A phenylalanine sat in a loop of the target, offering a flat, greasy ring to any helix that might lie against it. That target was the CUB domain of mouse low-density lipoprotein receptor-related protein 12, and its partner was a 73-residue helical minibinder. Every structure and outcome here was computed, so what follows is a model's forecast of binding, with nothing measured at the bench.

The target sequence: CGQWLKYFYGTFNSPNYPDFYPPGSNCTWLIDTGDHRKVILRFTDFKLDGTGYGDYVKIYDGLEENPRKLLRVLTAFDSHAPLTVVSSSGQIRVHFCADKVNAARGFNATYQVD

The starting binder: GSDEEEYEALYAALTPRERRIFRKAMRRVQRLFKEAFASVPDATPEEVERQFRRQAAEYIRVFARRREAERAQ

In silico complex, binder last:
Amino acid sequence: CGQWLKYFYGTFNSPNYPDFYPPGSNCTWLIDTGDHRKVILRFTDFKLDGTGYGDYVKIYDGLEENPRKLLRVLTAFDSHAPLTVVSSSGQIRVHFCADKVNAARGFNATYQVD
Amino acid sequence: GSDEEEYEALYAALTPRERRIFRKAMRRVQRLFKEAFASVPDATPEEVERQFRRQAAEYIRVFARRREAERAQ
Repeated sequence: CGQWLKYFYGTFNSPNYPDFYPPGSNCTWLIDTGDHRKVILRFTDFKLDGTGYGDYVKIYDGLEENPRKLLRVLTAFDSHAPLTVVSSSGQIRVHFCADKVNAARGFNATYQVD
Repeated sequence: GSDEEEYEALYAALTPRERRIFRKAMRRVQRLFKEAFASVPDATPEEVERQFRRQAAEYIRVFARRREAERAQ
């Protein structure tokens, strides 16, 4: 699952949000605004399963899945805070992966150019 | 540098229980970084650790702010 997001602002969420995301989810959102300005990505709600299995969100600066461009790796540890991530350009890649065991309500996110 | 000083101050302000929670979370994040860089054959262990440390600095700032807010309630 996932989508291409090309407008200068937008919103997206984990599958089924606010209900529990499906176990085994593997979703990618590509934010490509066509603008040079930084993108401010804000998670307005964030809850991942924390039983020690492989649920995470990786946020990259740019559209490539490049570990050298990782801005944040979010886990269940981040489930209680409003979260903001700022890119260096008009592009962000967001990858949500959930293992097959347990789930939680997931997340809701908004973004806008700075 | 000043980031290291800020990290040490924030970590010192945590209770022993909060430190255990934080360390457990950071071990998970560190594993995810190591796994991500497994696909980058020219990445050195020093580079991977540097990238992880940048995340840890951000995490402790967020974690400490949340802890202060909870204690104030």

The phenylalanine was the target's Phe77, surrounded by binder residues Phe22, Ala25 and Met26 from the second helix and Tyr59 and Phe63 from the third. In the middle of the site, a target strand carrying Leu71, Arg72 and Val73 met both helices. Further along, the target's Pro67 and Arg68 faced the region where the binder turned from one helix into the next. Substitutions were made in the binder one at a time, and each variant was compared with the parent sequence, meaning the best design up to that point.

We begin with Phe37Tyr, which was expected to be a far weaker binder. In the parent sequence, this second-helix phenylalanine lay against the target's Pro67 and Arg68. With tyrosine, the model could not settle on a reliable complex. The only addition was a hydroxyl, so the position may have had little room for an extra polar atom.

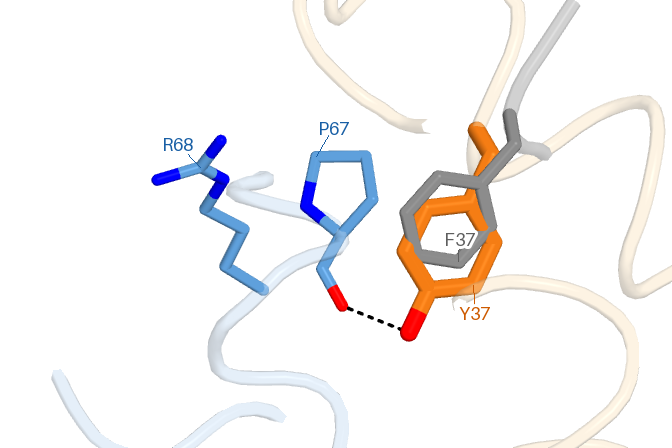
Phe37Tyr beside the target's Pro67 and Arg68, with the old side chain in gray, the new one in orange and target residues in blue. The close-ups each come from a single predicted structure, whose polar contacts are dashed; a bond that most other predictions lack is treated as absent in the text.

Arg65Lys left predicted binding about where it was. Neither side chain at this third-helix position made lasting contact with the target, and the positive charge was preserved. The parent sequence stayed.

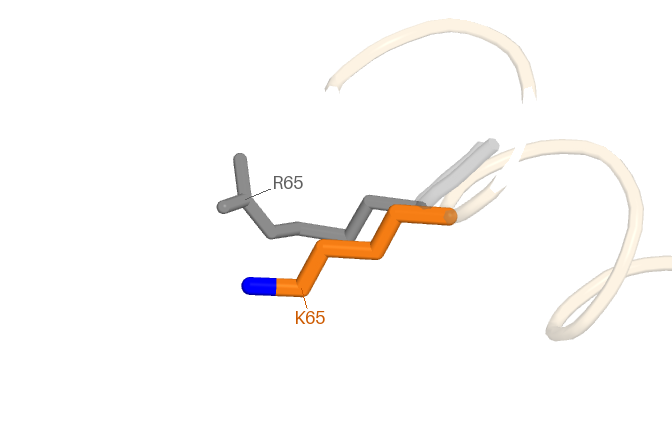
Arg65Lys, with no target residue near enough to draw.

With Gly1Ser, the variant was about as likely to bind as its parent, by the model. The binder's first residue stayed clear of the target in both forms. Elsewhere, the binder's Tyr59 stopped resting on the target's Arg72, at no evident cost.

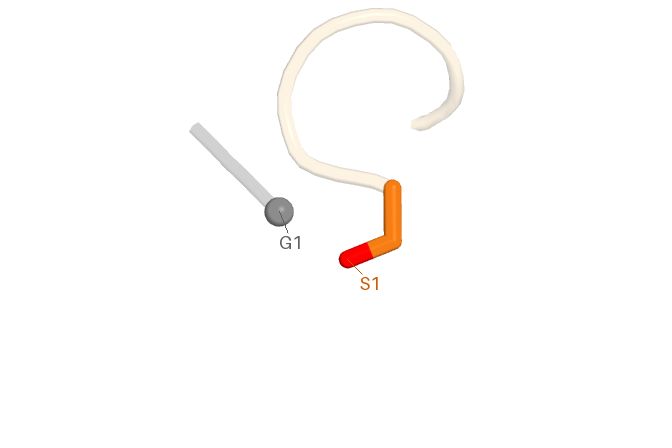
Gly1Ser, with no target residue in drawing range.

Gln55Leu was a much poorer predicted binder. From the third helix, the glutamine had hydrogen-bonded to the backbone of the target's Leu71, and had both leaned on and hydrogen-bonded to its Arg72. Leucine gave no trustworthy docking arrangement. It is similar in size but cannot make side-chain hydrogen bonds, so it probably left polar groups on the target strand without a partner.

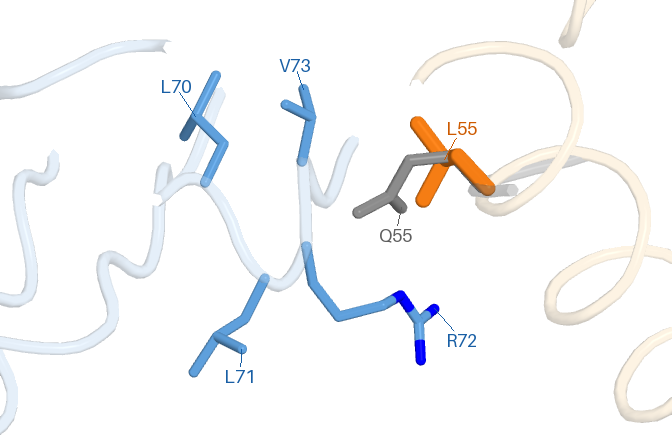
Gln55Leu laid onto the earlier design's pose, with the target's Leu70, Leu71, Arg72 and Val73.

The model judged Asp42Tyr far less likely to bind. The aspartate, in the loop between the binder's second and third helices, had formed a salt bridge with the target's Arg68, and no dependable pose emerged once it was replaced. Losing the charge was a plausible cause, although a bulky ring might also have disturbed the loop.

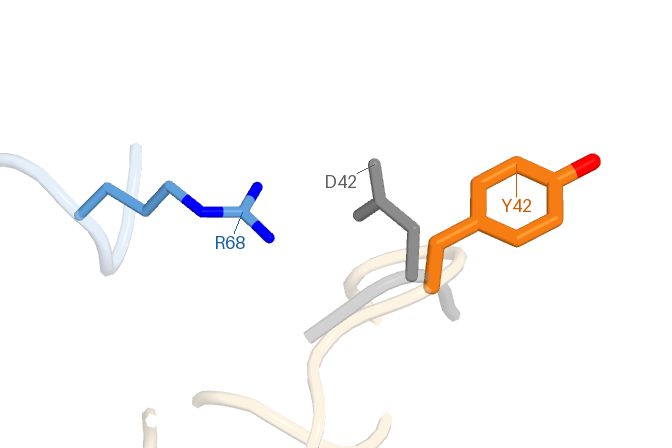
Asp42Tyr near the target's Arg68.

Val40Trp, in the same loop, was expected to bind much more weakly. Valine had made a compact nonpolar contact with the target's Pro67, whereas the tryptophan variant could not be placed with confidence. Both residues are hydrophobic, which suggested that the large indole was a poor fit for the space.

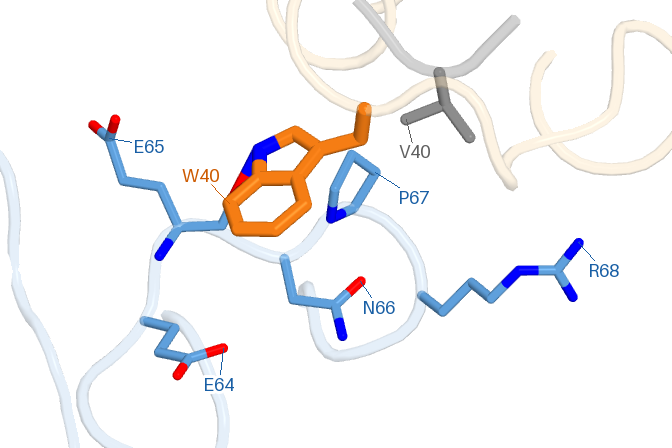
Val40Trp with the target's Glu64, Glu65, Asn66, Pro67 and Arg68.

Next came Ser39Asp, which made no real difference to predicted binding. This position, at the end of the second helix, held no persistent contact before or after. The binder's Arg28 picked up a hydrogen bond to the backbone of the target's Gly52, while its Tyr59 came away from the target's Arg72. The starting design was still the parent sequence.

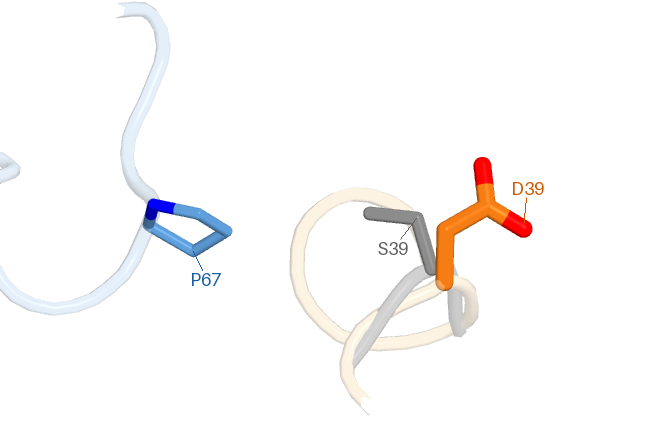
Ser39Asp and the target's Pro67.

Tyr59Val was expected to be a stronger binder, and it became the parent sequence. The third-helix tyrosine had stretched across the target's Arg72, Phe77 and Asp78 and hydrogen-bonded to the backbone of Val73. Valine kept only the contact with Phe77. Around it, however, the second helix adjusted: the binder's Ala25 reached the target's Tyr53, and the binder's Val29 took over from Leu32 against the target's Val73. One reading was that the smaller side chain let the helices seat more comfortably. A residue with many contacts was not necessarily the best occupant of its position.

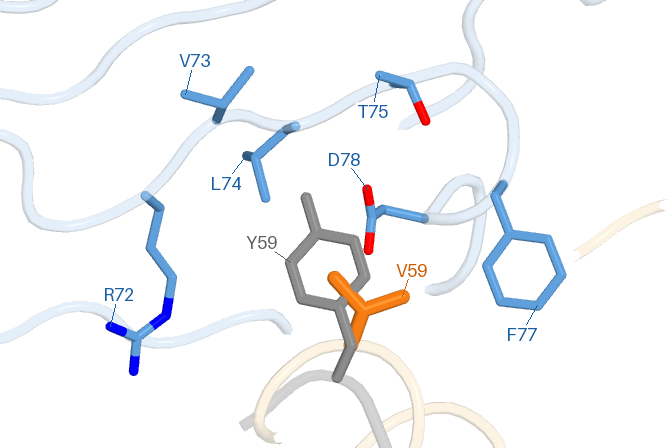
Tyr59Val among the target's Arg72, Val73, Leu74, Thr75, Phe77 and Asp78.

On that background, Arg66Gly was neither a better nor a poorer predicted binder. The arginine, late in the third helix, had rested against the target's His80, and glycine gave up that contact. It apparently contributed little, but with nothing gained the arginine was retained.

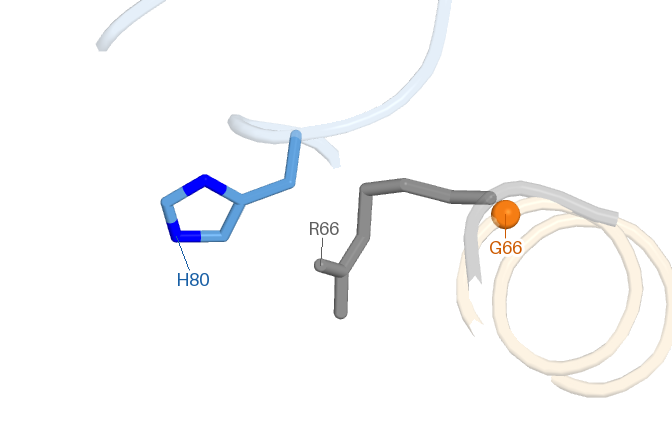
Arg66Gly next to the target's His80.

Glu47Arg made the design far less likely to bind, by the model. This glutamate, early in the third helix, had shared the target's Arg68 with the binder's Asp42, each forming a salt bridge. After the charge reversal there was no convincing complex. An attraction had been removed and a positive group brought near another, and either could have contributed.

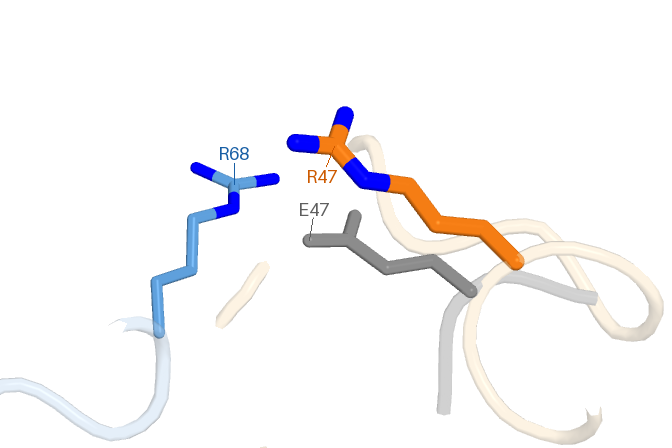
Glu47Arg overlaid on the earlier design's pose, with the target's Arg68.

Phe63Tyr was a better predicted binder and was carried forward alongside Val59. The third-helix ring lay against the target's Phe77 both before and after. No new hydrogen bond to the target appeared, so the contacts did not explain the gain. The addition that had been so costly at binder position 37 was welcome here, perhaps because this hydroxyl could reach water.

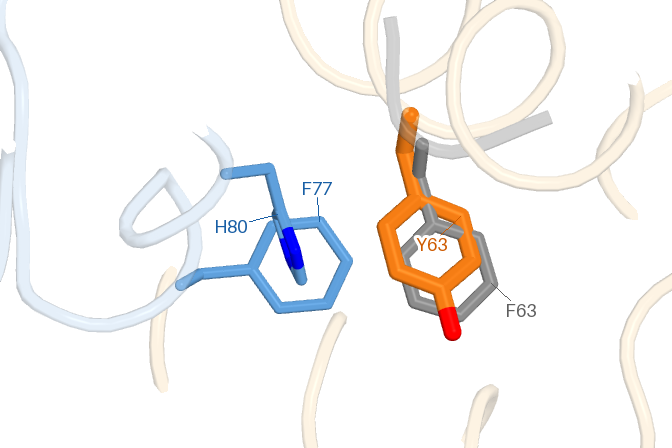
Phe63Tyr with the target's Phe77 and His80.

Val40Asp was expected to be a much weaker binder than this new parent. The loop residue traded its packing on the target's Pro67 for a salt bridge to Arg68. Elsewhere, the binder's Leu32 and Gln55 met the target's Val73, and the binder's Arg66 hydrogen-bonded to the target's His80. Meanwhile the binder's Lys24 and Ala25 left the target's Tyr53, and the binder's Val29 left the target's Val73. Another acid may have added little to an arginine that was already paired. Taken with the tryptophan result, this suggested that position 40 needed to be both small and nonpolar.

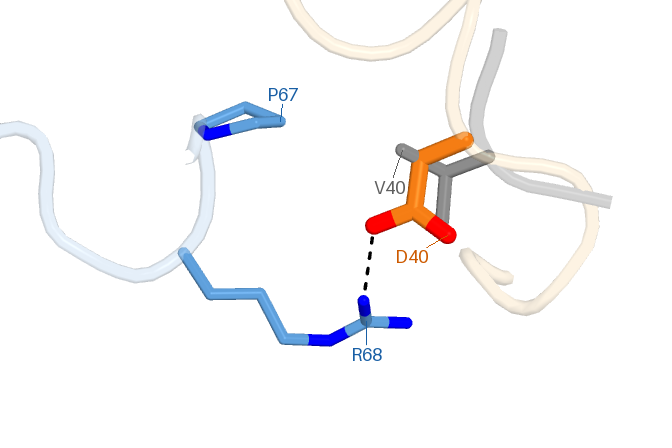
Val40Asp beside the target's Pro67 and Arg68.

For Leu32Ile, the expected binding strength was essentially unchanged. Leucine in the second helix had touched the target's Tyr56, and isoleucine kept that contact while also reaching Val73. Either hydrophobic shape seemed to serve, and leucine remained.

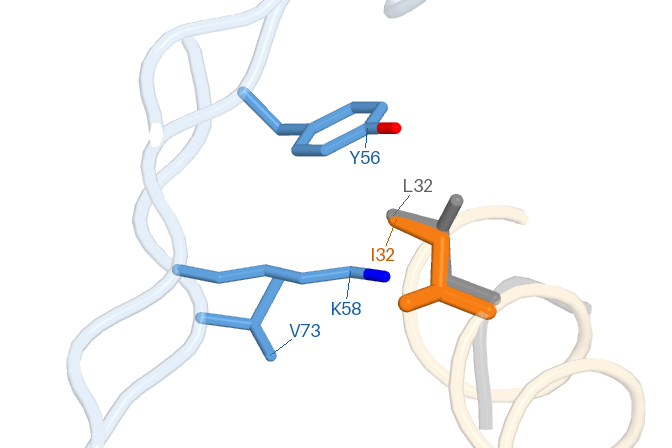
Leu32Ile with the target's Tyr56, Lys58 and Val73.

Glu47Ala was a far poorer predicted binder. Alanine could not maintain the salt bridge to the target's Arg68, and the binder's Gln55 also lost its hydrogen bond to the backbone of the target's Leu71. This helped to interpret the earlier charge reversal. Alanine brings neither repulsion nor bulk, so the loss of the glutamate itself appeared sufficient to do the damage.

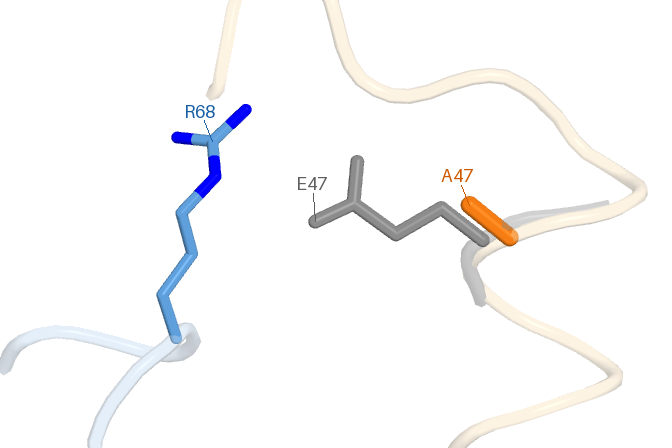
Glu47Ala and the target's Arg68.

By the model, Phe37Met was much less likely to bind. Methionine still lay against the target's Pro67 and Arg68, just as phenylalanine had, so the pattern of contacts offered no explanation. A flexible chain may simply have been a poor stand-in for a rigid ring. Since tyrosine had also fared badly, the preference seemed to be for a flat, entirely nonpolar side chain.

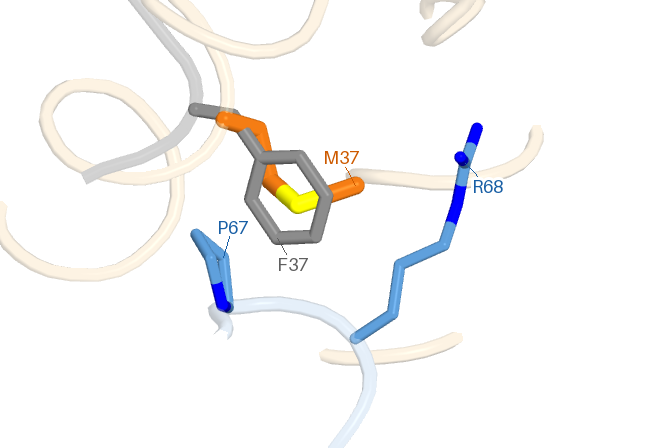
Phe37Met against the target's Pro67 and Arg68.

Phe33Glu was likewise expected to be a far weaker binder. In the parent sequence, this second-helix ring covered the target's Leu70 and Val73. Glutamate only grazed them, and the binder's Ala25 lost touch with the target's Phe77. The likely trouble was a carboxylate, which prefers water, set against a hydrophobic patch that it could not cover.

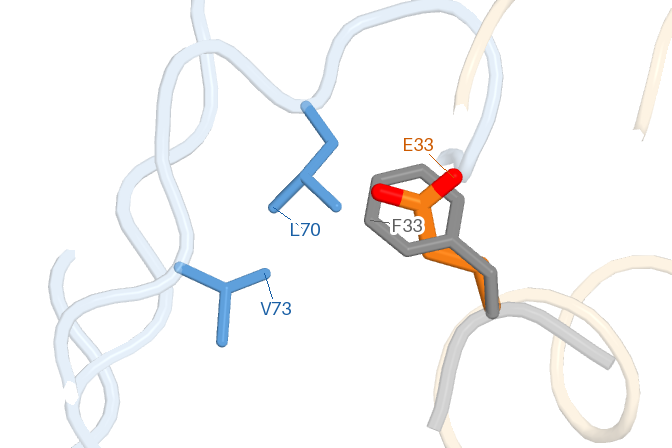
Phe33Glu facing the target's Leu70 and Val73.

Gln55Asn was more likely to bind, by the model, and it joined Val59 and Tyr63 in the parent sequence. By this stage the glutamine was hydrogen-bonding to the backbone of the target's Leu71 and Val73 and leaning on Arg72. Asparagine, one methylene shorter, kept just the bond to Val73. The contacts alone did not account for the improvement, though a shorter side chain gives up less freedom when held in place. Unlike leucine, it preserved an amide with which to engage the strand.

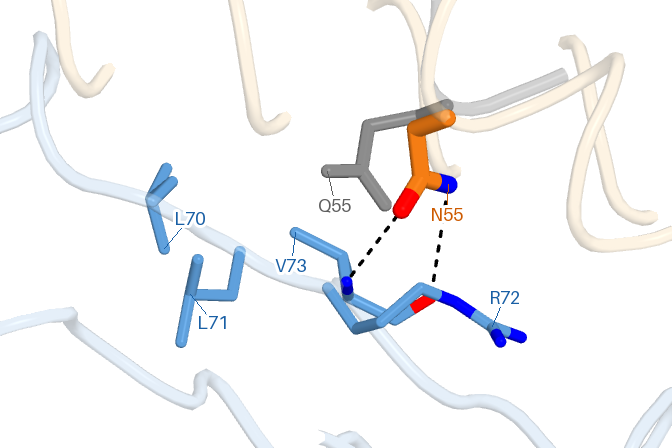
Gln55Asn along the target's Leu70, Leu71, Arg72 and Val73.

Phe33Tyr came out level with its parent as a predicted binder and was not adopted. Tyrosine covered the target's Leu70 and Val73 as phenylalanine had. Set beside the glutamate variant, this implied that the position could accept a polar tip provided the ring was still there to pack.

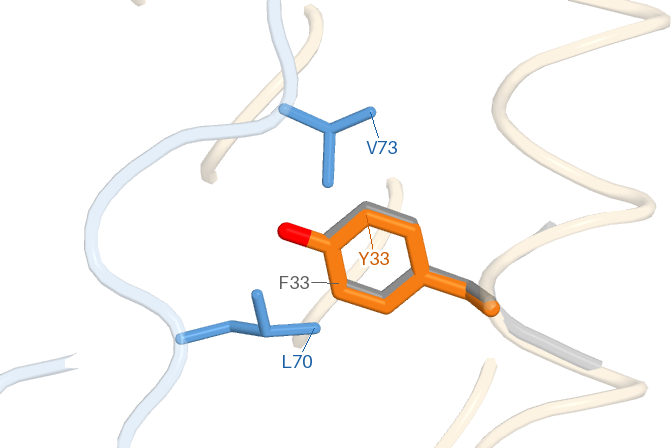
Phe33Tyr over the target's Leu70 and Val73.

Ala36Glu was expected to bind about as well as the parent sequence. The second-helix alanine had touched only the target's Pro67. Glutamate kept that contact, extended to the target's Leu70 and Tyr60, hydrogen-bonded to that tyrosine and formed a salt bridge with the target's Lys58. The binder's Asn55 also gained a hydrogen bond to the target's Arg72. These additions may have been offset by the cost of stripping water from a charged side chain and holding it still. Alanine stayed.

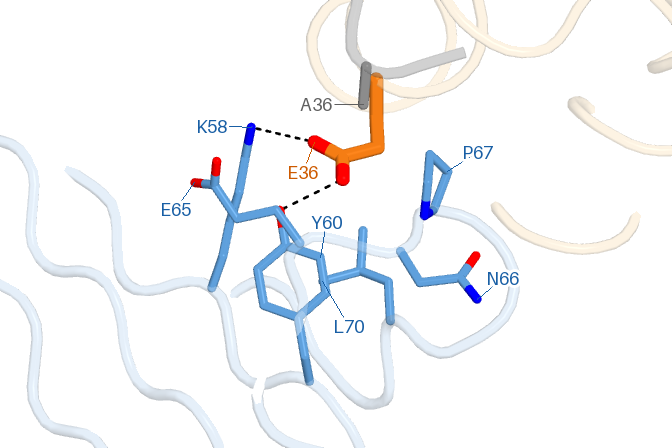
Ala36Glu among the target's Lys58, Tyr60, Glu65, Asn66, Pro67 and Leu70.

The best design overall therefore carried Tyr59Val, Phe63Tyr and Gln55Asn, all in the third helix. It was a far better predicted binder than the starting design, and the model placed its interface with confidence.

The final binder: GSDEEEYEALYAALTPRERRIFRKAMRRVQRLFKEAFASVPDATPEEVERQFRRNAAEVIRVYARRREAERAQ

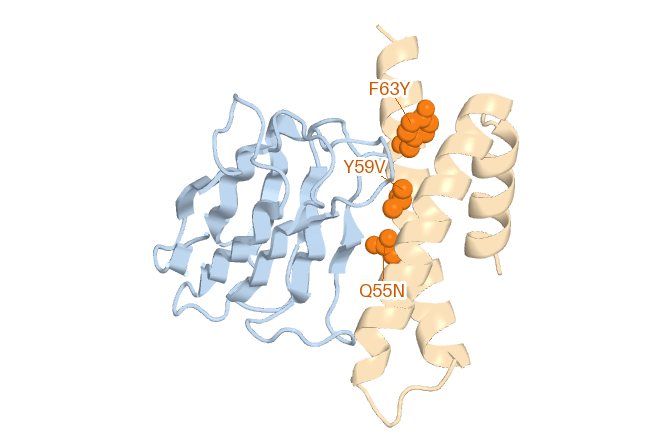
The whole final complex, with the target in pale blue, the binder in pale orange and the side chains that differ from the start as orange spheres.

So what did this target want from a binder? Around its Pro67 and Arg68, the predictions favored a precise arrangement: acidic side chains at binder positions 42 and 47 to pair with the arginine, phenylalanine at 37, and a small nonpolar residue such as valine at 40. Removing either acid, altering the ring, or putting bulk or charge at 40 each carried a large predicted cost.

Along the central strand, the predictions favored an aromatic ring at binder position 33 over the target's Leu70 and Val73, with phenylalanine or tyrosine acceptable and glutamate to be avoided. Leucine or isoleucine at 32 suited the target's Tyr56. Position 55 called for an amide able to hydrogen-bond to the target backbone, with asparagine preferred to glutamine and leucine strongly disfavored.

At the target's Phe77, the predictions favored a compact valine at binder position 59 and a tyrosine at 63. The binder's Ile21, Phe22 and Ala25 completed that cluster, although they were never varied. Binder positions 1, 39, 65 and 66 tolerated the substitutions tried, and extra polar contacts from 36 brought no predicted benefit. Across the site, the model favored side chains of the right size and chemistry over those that merely touched more of the target.